# Antibody Fv substitutions against phosphoribosyl-AMP cyclohydrolase

Target, bacterial phosphoribosyl-AMP cyclohydrolase: MDFSLLKFSQDGLIPCIVQDADSGEVLMMAWMNADTLARTLQCGETVFWSRSRQEVWHKGATSGNTQKLVELRYDCDGDTLLARVRPAGPACHTGARSCFFRAFDAPTGS

Starting Fv, numbered sequentially along each chain: VH: QITLKESGPTLVKPTQTLTLTCTVSGFSLTDYNVHWIRQPPGKALEWLGVILFIGKKIYNAAFMSRLTITKDNSKNQVVLTMNNMDPVDTATYYCARLDKRIVALLYWGQGTLVTVSS VL: DIQMTQSPSSLSASVGDRVTITCKASQDVLSFLAWYQQKPGKAPKLLIYDASKRFTGVPDRFSGSGYGTDFTFTISSLQPEDIATYFCQQTFSNPFTFGQGTKLEIK

All structures and changes in binding described here were computed, not measured.

## The light chain at the target's helix and N-terminus

Trial 1 made light D50Y in CDR-L2, where the aspartate formed a salt bridge with target R39. The variant ranked far worse than the starting design, which remained the parent sequence, the running best on which each trial was built. No reliable pose emerged. Tyrosine is neutral and much larger than aspartate, so it probably deprived the arginine of its charge partner and may have crowded it too.

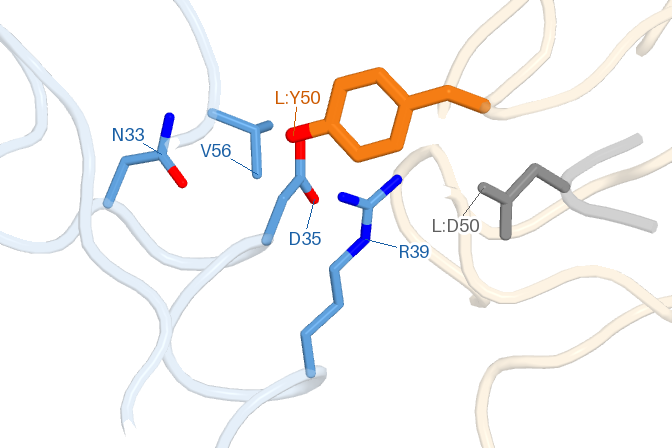
Light D50Y near target N33, D35, R39 and V56, with the old side chain in gray, the new one in orange and target residues in blue. Only one of the repeated predictions is pictured each time, with dashes for its possible hydrogen bonds; only those that persist from model to model count as bonds in the text.

In trial 2, light F32L replaced a CDR-L1 ring that lay against the target helix at D35, A38 and R39. This design scored above the parent sequence and took its place. Leucine kept the contacts with target A38 and R39 but left D35, while heavy L98 came to rest on target Q42. A smaller hydrophobic side chain may have let the Fv settle more comfortably against the helix.

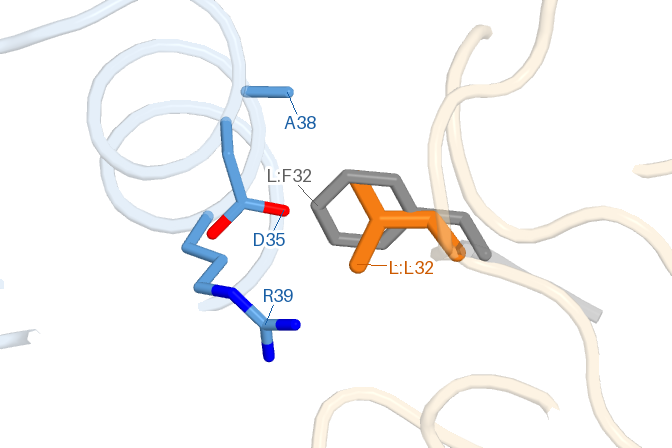
Light F32L beside target D35, A38 and R39.

Trial 3 tested light S93Q at a CDR-L3 serine that touched target M1. Predicted binding was about the same, and serine was retained. Glutamine also lay against target M1, so its extra length apparently added nothing useful.

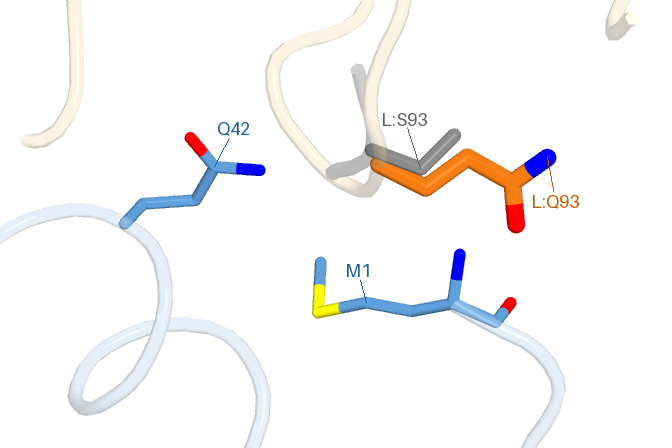
Light S93Q with target M1 and Q42.

## The heavy chain at the target's strands

Trial 4 introduced heavy I54D in CDR-H2, where isoleucine only grazed target V70 and R86. The substitution was expected to reduce affinity sharply and was dropped. The complex could not be modelled with confidence. Although target R86 offered a possible charge partner, stripping water from a carboxylate beside the nonpolar V70 may have cost more than any pairing returned.

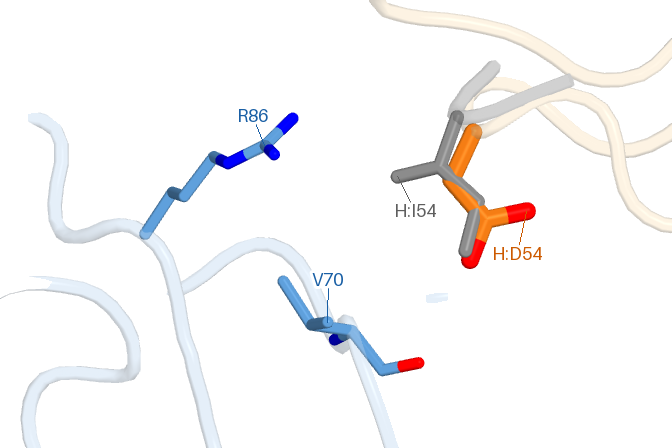
Heavy I54D, overlaid on the earlier pose, near target V70 and R86.

Trial 5 combined heavy F53Q + heavy R101W. The phenylalanine rested on target K68 and L69, and the CDR-H3 arginine on target A61. The pair scored far below the parent sequence and was not kept. There was no dependable pose to inspect. Loss of hydrophobic packing at heavy 53 was a plausible cause, but so was the rigid bulk of tryptophan at heavy 101.

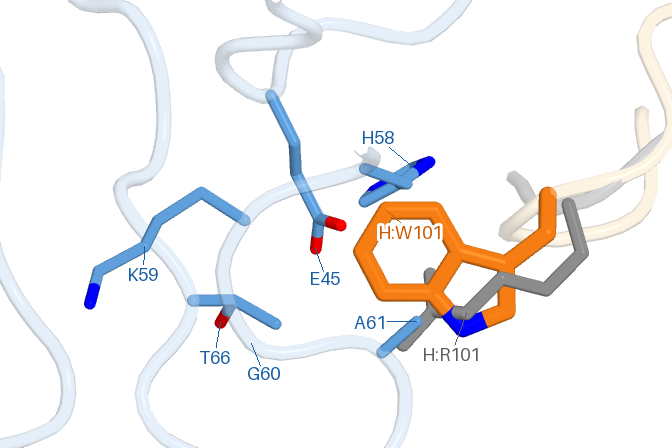
Heavy R101W, overlaid on the earlier pose, near target E45, H58, A61 and T66.

## CDR-L1 and CDR-L3

In trial 6, light L32Y changed the leucine that sat against target A38 and R39. The variant was predicted to bind much more weakly, so leucine stayed. Its placement on the target was uncertain. Since phenylalanine had already ranked below leucine, a ring lengthened by a hydroxyl probably exceeded the room beside the helix.

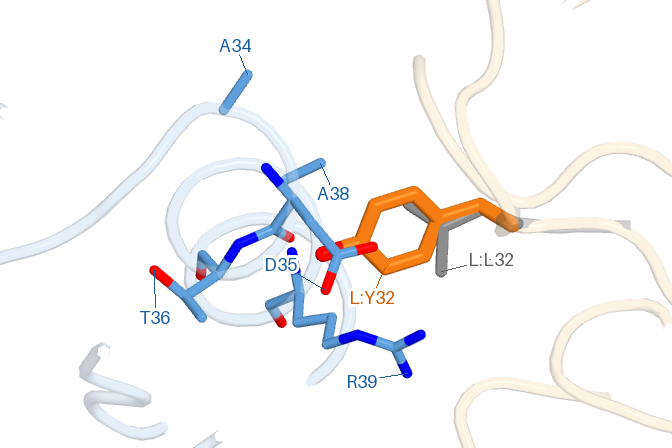
Light L32Y, overlaid on the earlier pose, beside target D35, A38 and R39.

Trial 7, light S93G, removed the side chain that leaned on target M1. It ranked level with the parent sequence and was not carried forward. Glycine only brushed target M1 and Q42, suggesting that the serine side chain contributed little.

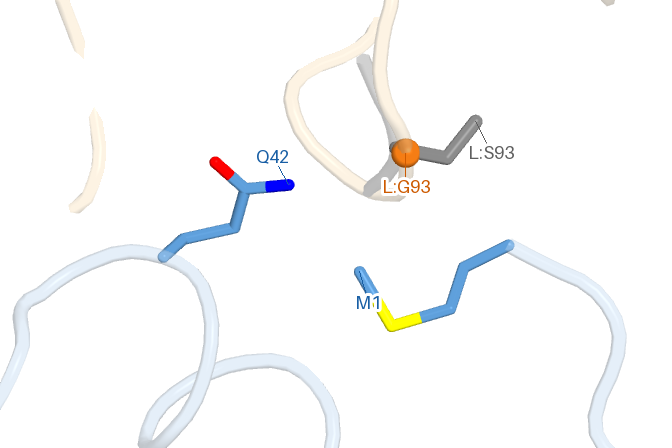
Light S93G with target M1 and Q42.

## CDR-H3 and the light-chain loops

Trial 8 paired heavy R101Y + light T91S. The arginine contacted target A61, while the threonine just reached target Q42. Together the substitutions were expected to enhance affinity, and both entered the parent sequence.

The tyrosine packed against target H58 and A61 and hydrogen-bonded to the A61 backbone. Target Q42 gained hydrogen bonds from the backbone of light S91 and from light N94. Tyrosine may have suited its site by combining a flat packing face with a polar tip, while losing threonine's methyl may have let CDR-L3 fit around the glutamine. Neither substitution was tried alone, so the credit could not be divided.

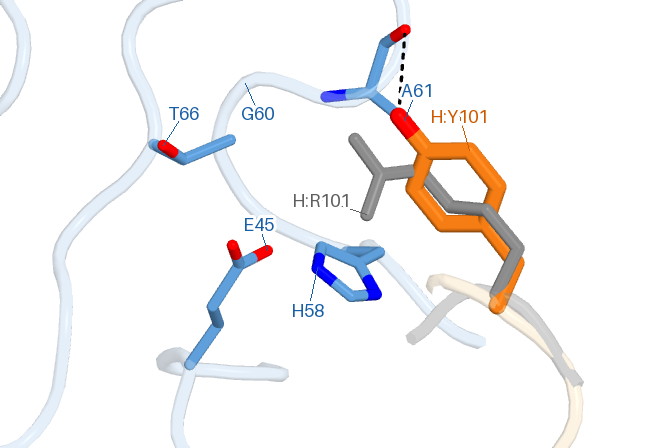
Heavy R101Y among target E45, H58, G60, A61 and T66.

Trial 9 made light L32W + light F92S. The leucine now contacted target R39, and the phenylalanine covered target M1, F3 and A38. The design ranked far worse and was set aside. No trustworthy binding mode was found. Tryptophan could have crowded the helix, and serine was probably too small and polar to cover the hydrophobic patch.

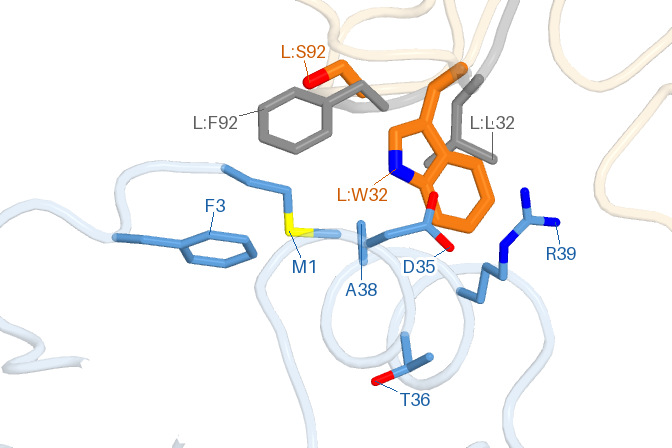
Light L32W + light F92S, overlaid on the earlier pose, near target M1, F3, A38 and R39.

Light S91R, in trial 10, altered the serine whose backbone hydrogen-bonded to target Q42. This variant was expected to be a much weaker binder, and the parent sequence stood. The model gave no firm pose. A backbone bond still depends on the side chain fitting, and arginine probably needed too much room, besides bringing positive charge near target R39.

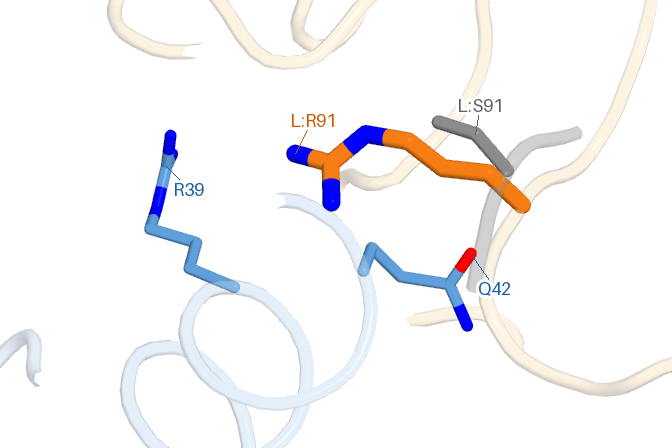
Light S91R near target R39 and Q42.

Trial 11 joined light S93Q + light F96L. The serine touched target M1 and hydrogen-bonded to its backbone, and the phenylalanine lay against target Q42. The variant scored about even with the parent sequence, which was retained. Glutamine still touched target M1 but lacked the hydrogen bond, and leucine scarcely reached Q42. Elsewhere, the heavy D31 backbone gained a hydrogen bond to target K68, and light S31 lost its bond to target D35. These changes were presumably minor or offset one another.

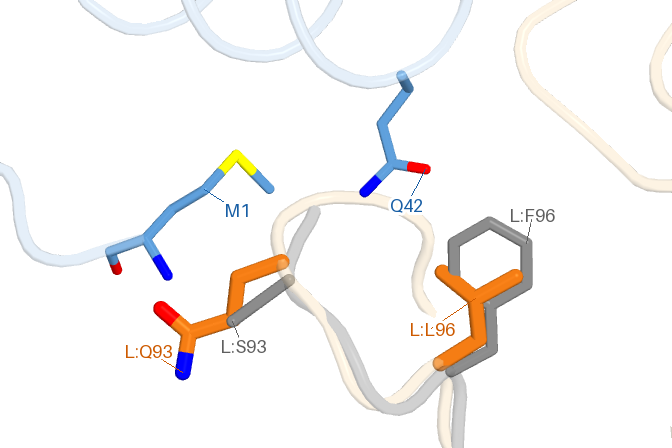
Light S93Q + light F96L with target M1 and Q42.

In trial 12, heavy L98F + light S31N replaced a leucine resting on target Q42 and a serine hydrogen-bonded to target D35 and R39. The pair was predicted to bind far more weakly and was discarded. Phenylalanine reached target C43 as well as Q42, while asparagine kept only the bond to R39. The contacts did not readily explain so large a drop, since the D35 bond had also vanished in trial 11 without a net penalty. Added bulk at either position may have strained the fit.

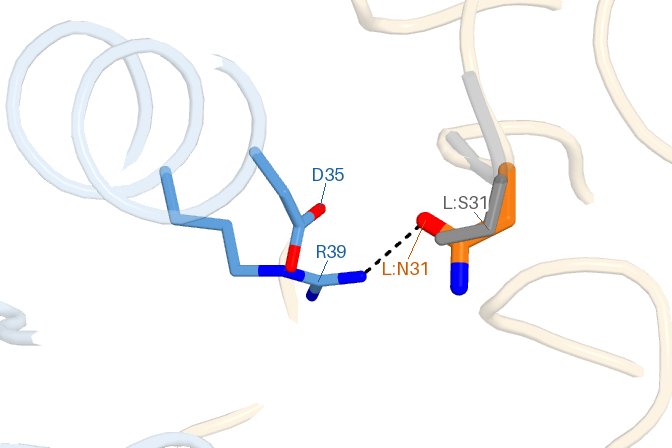
Light S31N beside target D35 and R39.

Trial 13 tested light L32W alone, at the leucine lying against target R39. It scored far below the parent sequence and was rejected. Again no convincing pose appeared, consistent with limited space for large rings here. Tryptophan was thus enough to cause a drop like that of trial 9, leaving the effect of light F92S unknown.

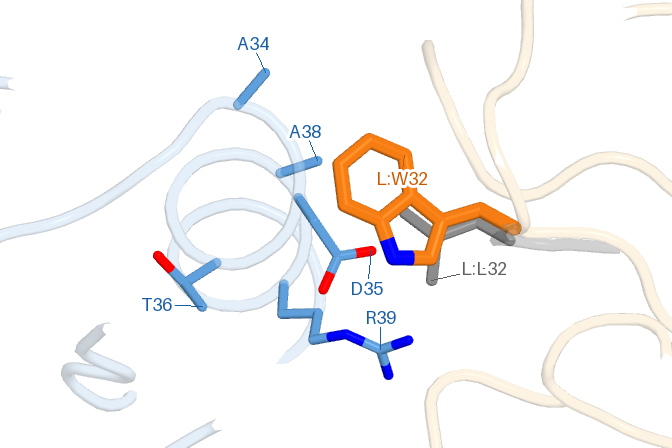
Light L32W, overlaid on the earlier pose, beside target D35, A38 and R39.

Trial 14 made light S91Q, again at the serine with a backbone hydrogen bond to target Q42. A large reduction in affinity was predicted, so serine was kept. The new glutamine lost that bond and made only glancing contact. Heavy V103 also came away from target Q42, while heavy K100 lay against target H58 and close to the like charge of target K68. As with arginine, a long side chain seemed to fit poorly, here disturbing even the heavy chain's contacts.

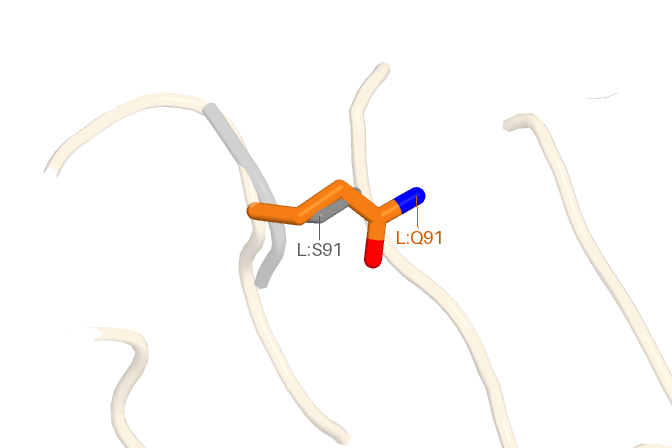
Light S91Q, with no target residue close enough to be drawn.

## Aromatic contacts in CDR-H2 and CDR-L3

Trial 15 combined heavy F53T + heavy I54L. The phenylalanine spanned target G44, K68 and L69, and the isoleucine contacted target V70. The design ranked far worse than the parent sequence and was not adopted. Threonine found no stable contact, whereas leucine touched target V70 and R86. Heavy D31 stopped packing against target K68, though the heavy T30 backbone gained a hydrogen bond to it. Loss of the ring was the likelier cause, in line with trial 5, but heavy F53 was never changed alone.

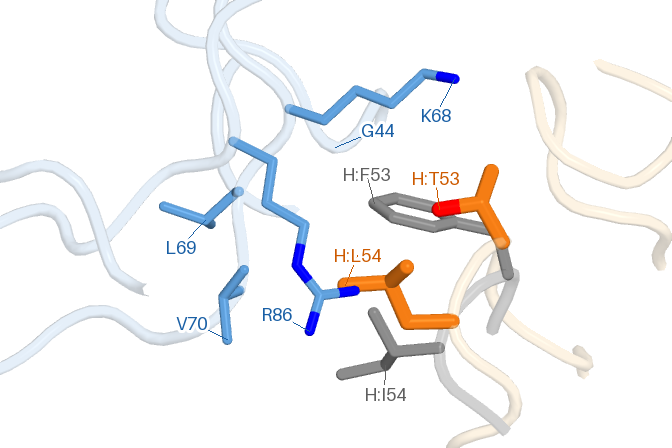
Heavy F53T + heavy I54L near target G44, K68, L69, V70 and R86.

In trial 16, light F96L by itself replaced the ring lying against target Q42. Expected affinity was essentially unchanged, and the parent sequence stayed. As in trial 11, leucine only skimmed target Q42, and light S31 lost its hydrogen bond to target D35. Neither the full ring contact nor that bond appeared essential.

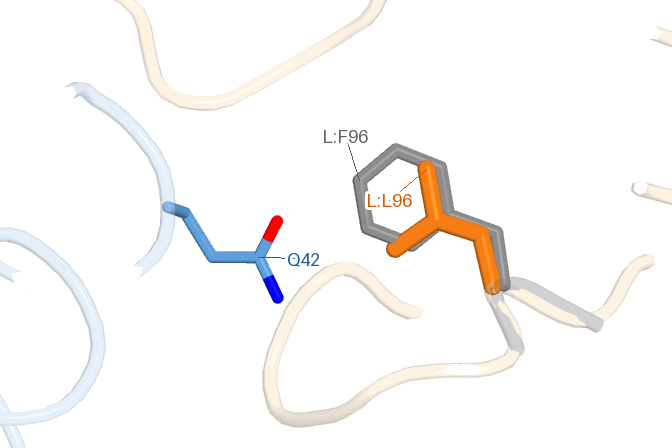
Light F96L beside target Q42.

## The whole interface

The best design came from trial 8 and carried light F32L + light T91S + heavy R101Y. It was predicted to bind far more tightly than the starting Fv, and its interface was modelled with confidence.

Its sequence: VH: QITLKESGPTLVKPTQTLTLTCTVSGFSLTDYNVHWIRQPPGKALEWLGVILFIGKKIYNAAFMSRLTITKDNSKNQVVLTMNNMDPVDTATYYCARLDKYIVALLYWGQGTLVTVSS VL: DIQMTQSPSSLSASVGDRVTITCKASQDVLSLLAWYQQKPGKAPKLLIYDASKRFTGVPDRFSGSGYGTDFTFTISSLQPEDIATYFCQQSFSNPFTFGQGTKLEIK

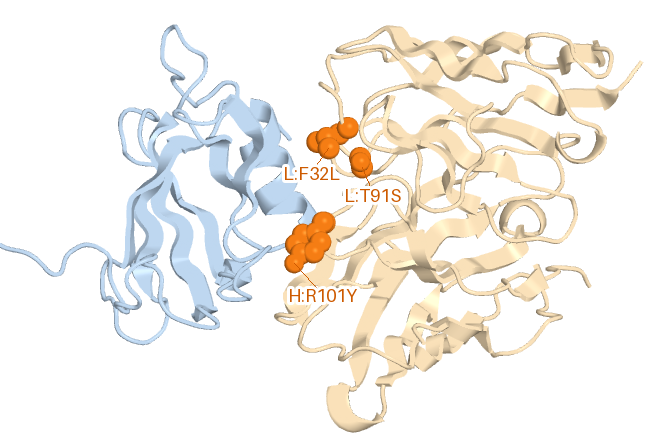
The whole final complex, with the target in pale blue, the binder in pale orange, and the side chains of light L32, light S91 and heavy Y101 as orange spheres.

Along the target helix, the predictions favored compact side chains and polar partners for R39 and Q42. Target R39 was best served by an acid at light 50 and leucine at light 32, with a hydrogen bond from light S31. Target Q42 was held by the backbone of a small residue at light 91 and by light N94, with heavy L98 and V103 packed alongside.

Around the helix, the favored design used aromatic rings: heavy F53 on target K68 and L69, heavy Y101 on target H58 and A61, and light F92 on target M1 and F3. Evidence for each came only from paired substitutions. Heavy I54 supplied a nonpolar contact to target V70, and heavy D31, which was never varied, formed a salt bridge with target K68. Light 93 tolerated glutamine or glycine, and light 96 tolerated leucine.

The predictions argued against tyrosine or tryptophan at light 32, long side chains at light 91, tyrosine in place of the acid at light 50, and aspartate at heavy 54. They also disfavored the pairs that removed the heavy F53 ring or enlarged heavy 98 and light 31 together.